Our target was a MoaD/ThiS family protein from Methanococcoides. The site on it combined an exposed strand, the end of a helix and the neighbouring loops. Every structure and binding outcome we will look at was predicted by computer, and none was measured in an experiment.

Here is the target: MSTTIKVKIFPDTPDGQAINVPDGSTYEDLLNVMDINQELVILLNDGKAVPIDDVVIEGTVTILKAISGG

And here is the starting binder, a nanobody: QVQLVESGGGLVQAGGSLKVSCAASGRPVSDYYMAWFRQAPGKEREFVSGIFNSDVSAYADSVKGRFTISRDNTKNTVSLQMDSLKPEDTAVYYCAAMRPRGLSLFSVSSMDYWGQGTQVTVSS

Here is the predicted structure of the unmutated complex.
């Protein structure tokens, strides 16, 4: 079974893409699949910050690049 | 270096189905995130579907539920099954590959390798 979410990476892909993840996947699992270093990003689900160890739920996940010094 | 060759394009009536395929050579498809893009006359090339190294797939909203991407590591191919086709799906479909690297989704600027494209025409 899978859960469909919309994933956006700000500022690179503001339109986002629909991604199917296995049910029970965490936001950390999503970042690992996408080869994204969790230390470099902040995750929002429908505008609210989420812990990376939470189970993914329906919504629009926005991945914000955390840019040091910039 | 990987070389990508698309096939399977053609003319199909609206509501019909078509499968396009991408054969890779030089490197295994499993080394890359693989994607399909398309470009209609007068429009910019746009993302259609992608597949990560896992079973996880991504889709543009406009094709979600109608198109299915798959990868066959044994045949070294990536395919796009297109169902419920609409005239708006008429475009040249391009296979593309990117090396996995952080902070990216499937975008034209993030793709490292491109095929030559295959024409899909959906008549009403």

We will number residues sequentially along each chain, not by an antibody scheme. At the start, S57 and Y59 in the binder's CDR2 made backbone hydrogen bonds with the target strand at N20 and A18. Binder F52 and L105 lay against largely hydrophobic surface, and framework D61 formed a salt bridge with target K6.

## F52I and F106H

We begin with F52I in CDR2 and F106H in CDR3, which together ranked far worse than the start. Binder F52 had covered target I19, V33 and M34, while F106 had rested on target Q17 and hydrogen-bonded to it through the backbone. The variant could not be placed reliably, and we cannot divide the blame between the substitutions.

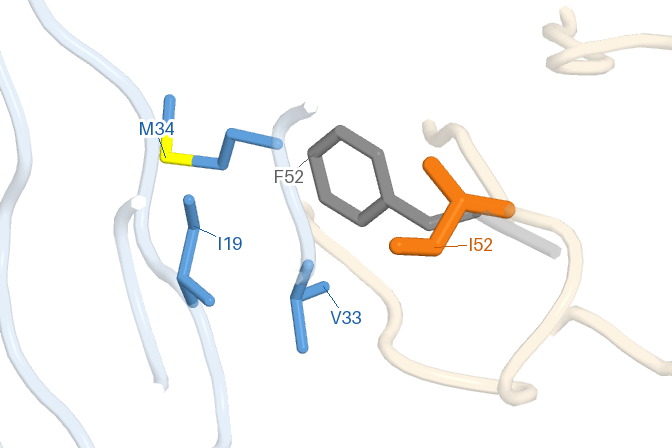
F52I laid onto the earlier design's pose, with the old side chain gray, the new one orange, and target I19, V33 and M34 blue. The close-ups each come from a single predicted structure, whose polar contacts are dashed; the text counts only contacts that most of the models share.

## L105I

In CDR3, L105I was predicted to impair binding. The leucine had nestled among target V7, I9, T13, Q17 and M34, and with isoleucine no dependable pose emerged. Both are hydrophobic, but isoleucine branches closer to the backbone, so shape probably mattered here.

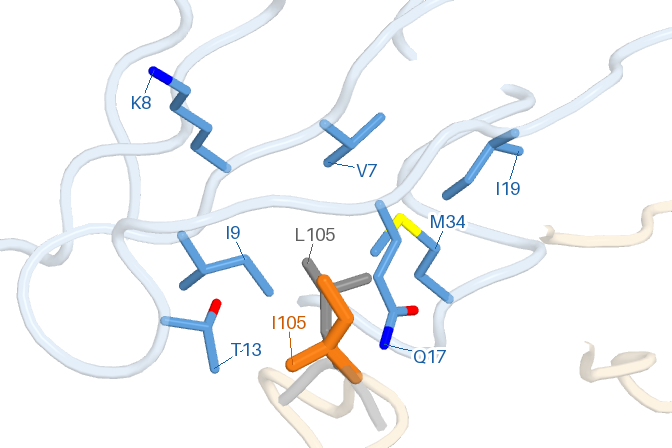
L105I among target residues including V7, I9, T13, Q17 and M34.

## Y33H and S54R

The variant with Y33H in CDR1 and S54R in CDR2 ranked better than the start. The tyrosine had leaned on target M34 and hydrogen-bonded to the backbone of V33, M34 and D35; histidine instead bonded to D35 alone. Where serine had only grazed target V33, the longer arginine lay against N32 and V33 on the helix. Binder S57 also gained a hydrogen bond to target N20. Either substitution could have supplied the benefit, and both were carried forward.

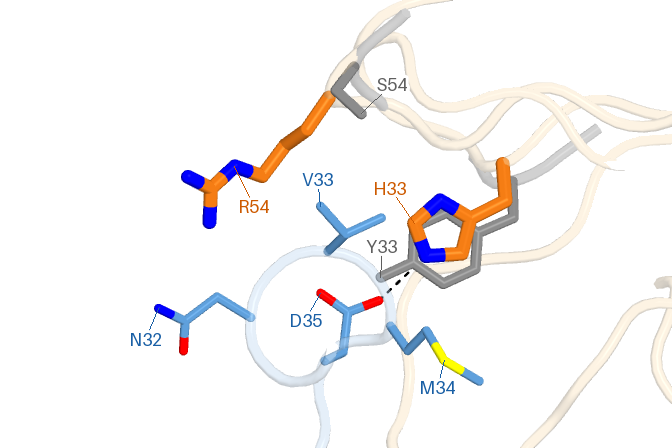
Y33H and S54R beside target N32, V33, M34 and D35.

## V56R and P100W

Against this new best design so far, predicted binding was far weaker with V56R and P100W. In CDR2, V56 had made a hydrophobic contact with target V33, while P100 in CDR3 had just brushed target D35. Both replacements were much bulkier, so crowding was plausible, but there was no trustworthy pose to confirm it.

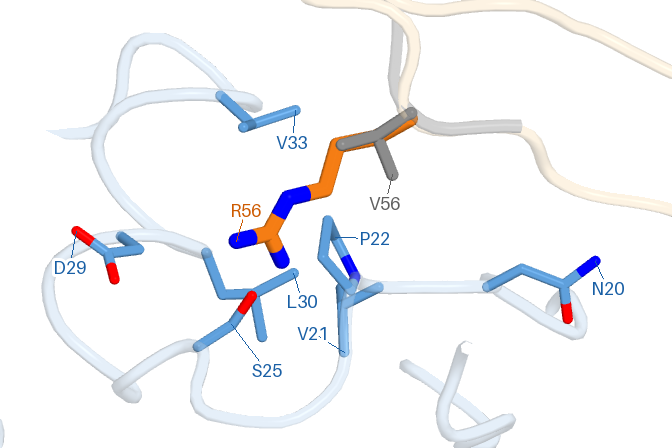
V56R laid onto the earlier design's pose, near target residues including V21, P22, D29 and V33.

## Y59F

Removing a hydroxyl with Y59F left predicted binding essentially unchanged, and the substitution was not kept. Both residues made the same backbone hydrogen bond from CDR2 to target A18, an interaction that did not involve the hydroxyl.

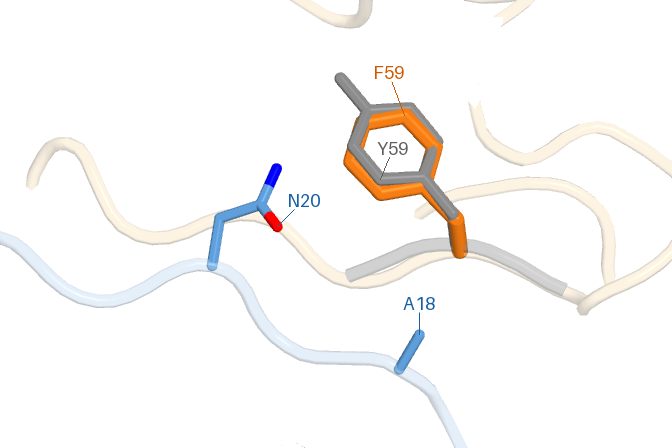
Y59F next to target A18 and N20.

## Y59K and L105S

Together, Y59K and L105S were predicted to destabilize the complex greatly. Binder Y59 had paired with the backbone of target A18, and L105 had contacted target I9, Q17 and M34. The new arrangement was uncertain. A small, polar serine seemed a poor match for that mostly greasy patch, though the lysine may also have contributed.

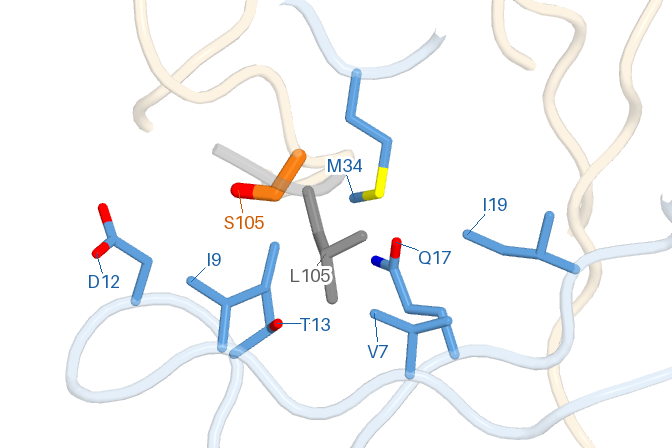
L105S among target residues including I9, Q17 and M34.

## F106L

For F106L, the predicted effect was negative. Leucine preserved both the backbone hydrogen bond and the packing with target Q17, but its CDR3 neighbour L105 lost contact with target M34. Perhaps the phenyl ring had helped to position the loop.

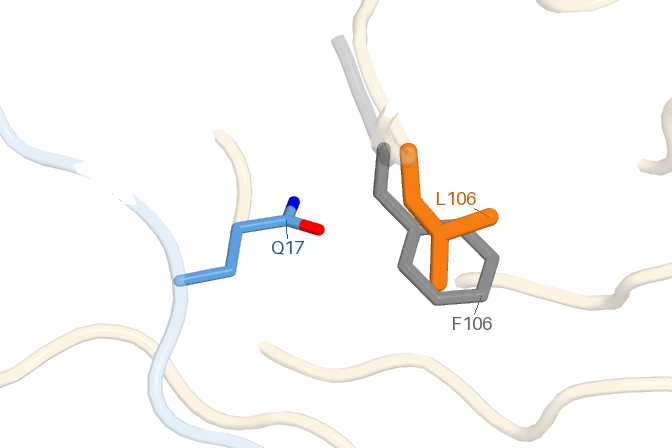
F106L against target Q17.

## P100G and F106W

Next came P100G with F106W, both in CDR3, and they ranked far worse. The proline had been marginal to target D35, whereas the phenylalanine had sat against target Q17. Glycine might have loosened the loop, or tryptophan might have been too large; without a reliable pose, we cannot tell.

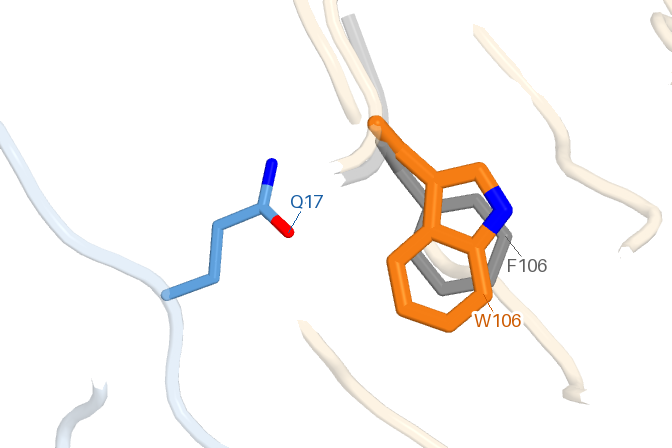
F106W beside target Q17.

## R54N

R54N made predicted binding much weaker. Arginine had reached target N32 and V33, but the shorter asparagine kept only V33, and binder F52 lost its own contact with V33. Because this substitution came alone, it showed that arginine mattered in this design, probably by reaching along the helix.

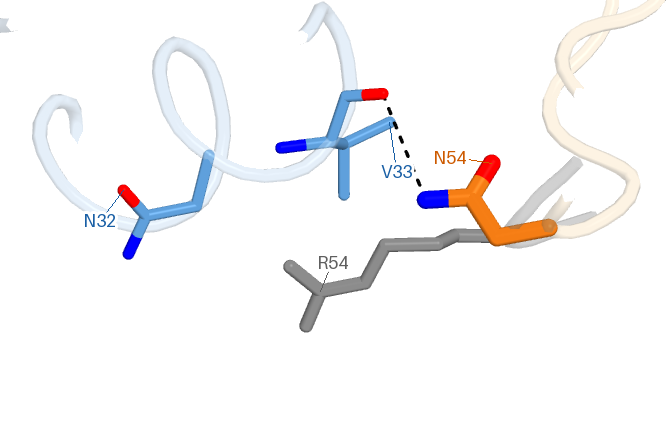
R54N with target N32 and V33.

## F52W and P100G

Combining F52W with P100G was predicted to impair binding. Locally, little changed: tryptophan covered target I19, V33 and M34 as phenylalanine had, and glycine, like proline, hardly met target D35. Elsewhere, though, binder S57 lost a hydrogen bond to target N20, and binder L105 came away from M34. Either substitution may have shifted the wider interface.

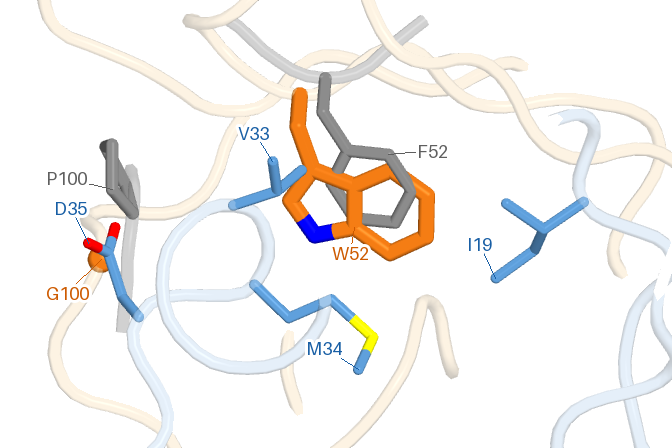
F52W and P100G with target I19, V33, M34 and D35.

## F52L

On its own, F52L had a strongly negative predicted effect. The ring that had spanned target I19, V33 and M34 was gone, and no clear binding pose remained. Hydrophobicity alone apparently did not suffice, which suggested a need for a broad, flat side chain.

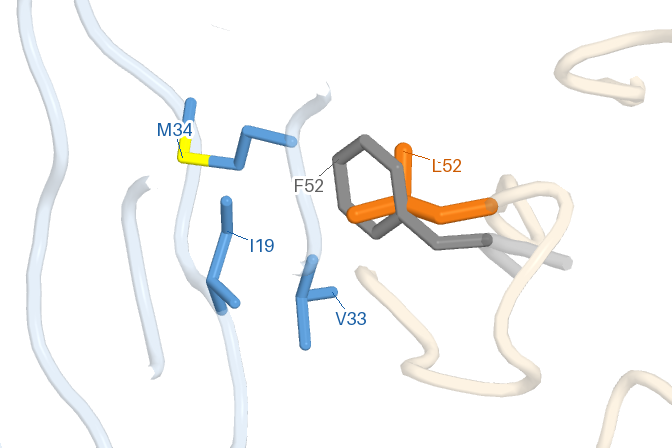
F52L facing target I19, V33 and M34.

## A58Y

A58Y in CDR2 ranked far worse than the best design so far. Alanine had made only glancing contact with target Q17, A18 and I19, between the binder residues that paired with that strand. Tyrosine may have been too bulky to sit there, although its placement was unresolved.

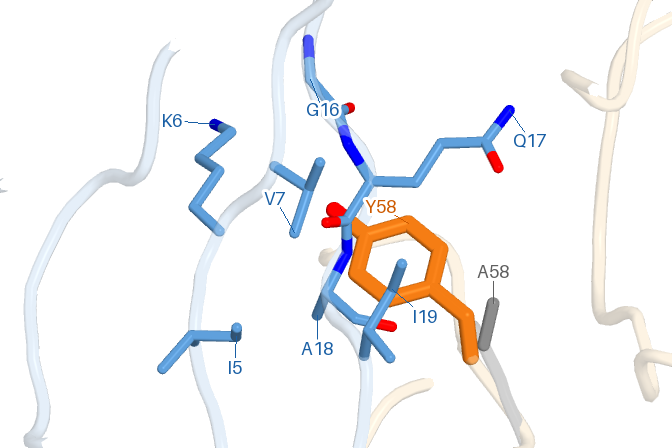
A58Y laid onto the earlier design's pose, near target residues including Q17, A18 and I19.

## A58N and L105Y

Predicted binding was weaker with A58N and L105Y. Unlike alanine, asparagine hydrogen-bonded to target Q17 and pressed against I19. Tyrosine kept leucine's contact with target I9, but traded Q17 and M34 for D12 and T13. Binder K64, L103 and S104 picked up target T4, I9 and D35, respectively, while F52 lost target I19. Notice that all those new contacts did not make a better design.

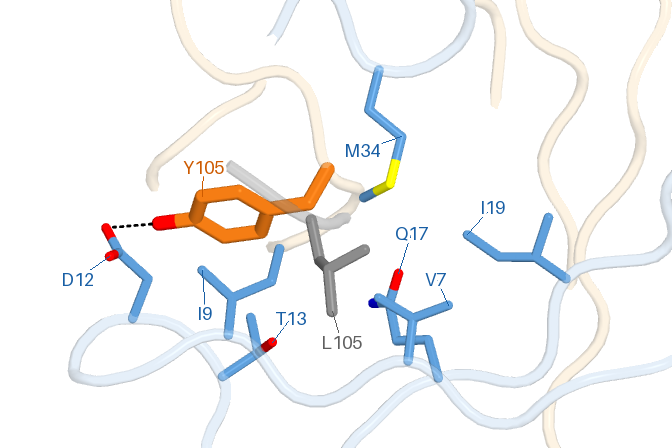
L105Y among target residues including I9, D12, T13, Q17 and M34.

## S107K

S107K in CDR3 was predicted to improve binding. Serine had made no consistent contact, whereas lysine formed a salt bridge with target D12 and a hydrogen bond to its backbone. A long, positive side chain plausibly suited this acidic loop residue. The substitution joined Y33H and S54R in the best design so far.

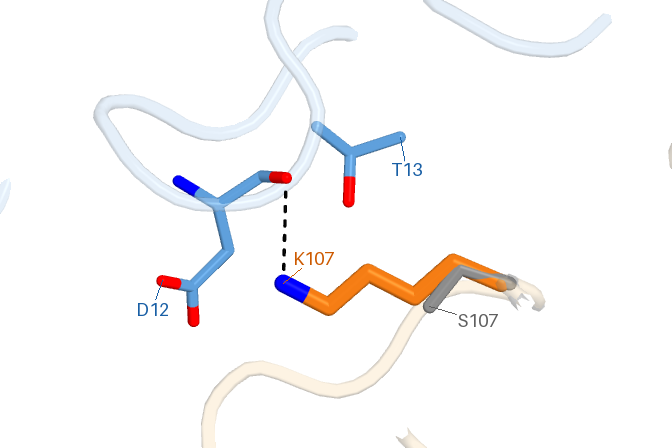
S107K near target D12 and T13.

## S104G

S104G was predicted to stabilize the complex greatly, and it too was carried forward. Serine had skimmed target I9 and M34, and glycine did likewise, adding a light touch on I36. Meanwhile, target I19 exchanged binder F52 for L105 as its partner. These modest changes did not fully explain so large a gain; glycine's small size or backbone freedom may have let CDR3 settle more closely.

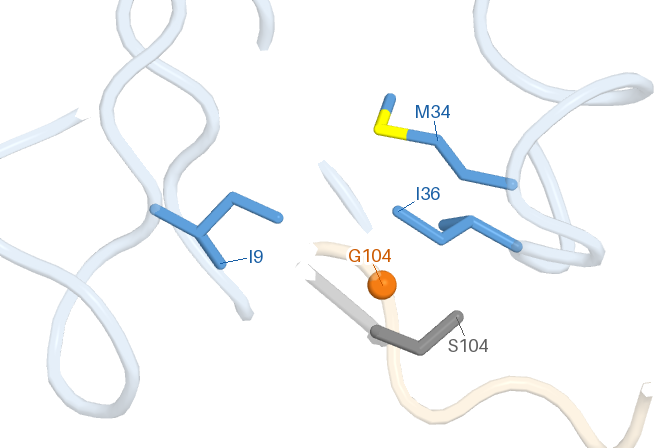
S104G beside target I9, M34 and I36.

## G104T

At the same position, G104T ranked far worse. Of glycine's light contacts, threonine retained only target M34. Target I19 passed back from binder L105 to F52, and binder L103 gained target K65. That reversal supported the idea that a side chain here hindered the seating of L105.

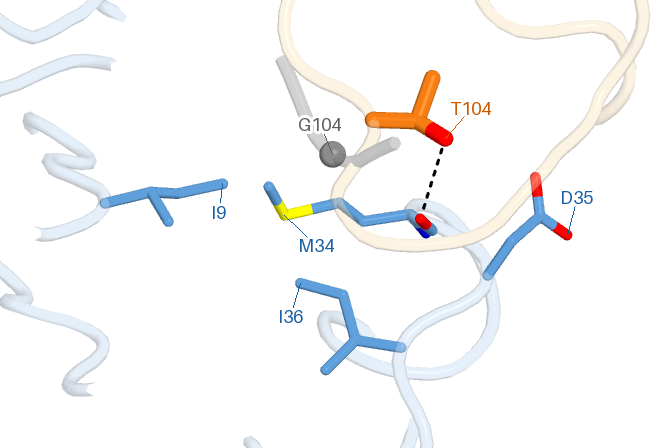
G104T with target I9, M34, D35 and I36.

## V56I

The predicted effect of V56I in CDR2 was negative. Isoleucine kept valine's contact with target V33 and added V21. Binder H33 gained a hydrogen bond to the backbone of target V33, and binder Y59 met target N20, but S57 lost a hydrogen bond to N20. The extra bulk may have disturbed the fit along the strand.

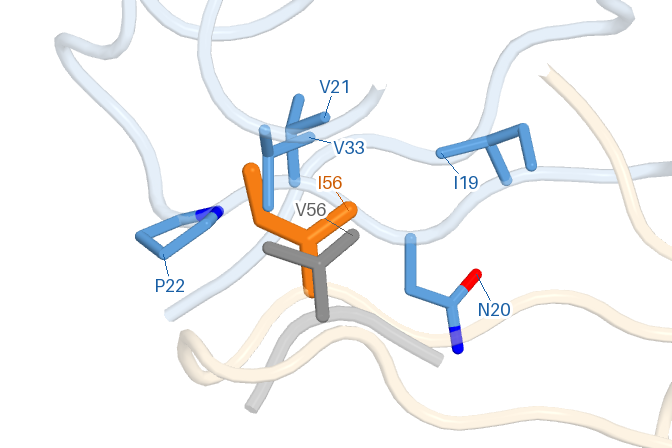
V56I near target I19, N20, V21, P22 and V33.

## The final design

The best design overall carried Y33H, S54R, S104G and S107K. It ranked far better than the start, and its interface was predicted with confidence.

Here is its sequence: QVQLVESGGGLVQAGGSLKVSCAASGRPVSDYHMAWFRQAPGKEREFVSGIFNRDVSAYADSVKGRFTISRDNTKNTVSLQMDSLKPEDTAVYYCAAMRPRGLGLFKVSSMDYWGQGTQVTVSS

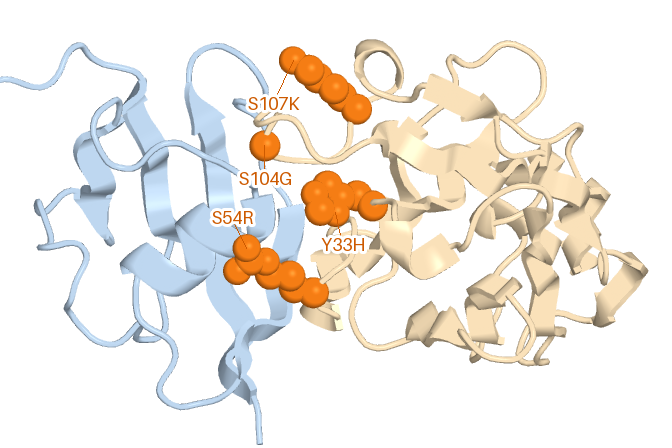
The whole final complex, with the target pale blue, the binder pale orange, and side chains that differ from the start as orange spheres.

So what did this target want from a binder? Along the target's strands, the predictions favored backbone pairing from binder S57 and Y59, supported by the D61 salt bridge and by F47 and F106 against target Q17. At the helix, they favored a phenyl ring at binder position 52, a long arginine at 54 and a compact valine at 56, with H33 bonding to target D35 nearby.

In CDR3, they favored leucine at 105, seated among target V7, I9, I19 and M34, with glycine beside it at 104. Lysine at 107 helped when introduced, although its salt bridge was not among the final design's contacts.

The changes to avoid, by these predictions, were aliphatic replacements at binder position 52, shortening 54 to asparagine, extra bulk at 56, 58 or 104, and exchanging L105 or F106, though some of that evidence came from paired substitutions. Even conservative swaps often ranked worse, so side-chain shape seemed to count as much as hydrophobicity.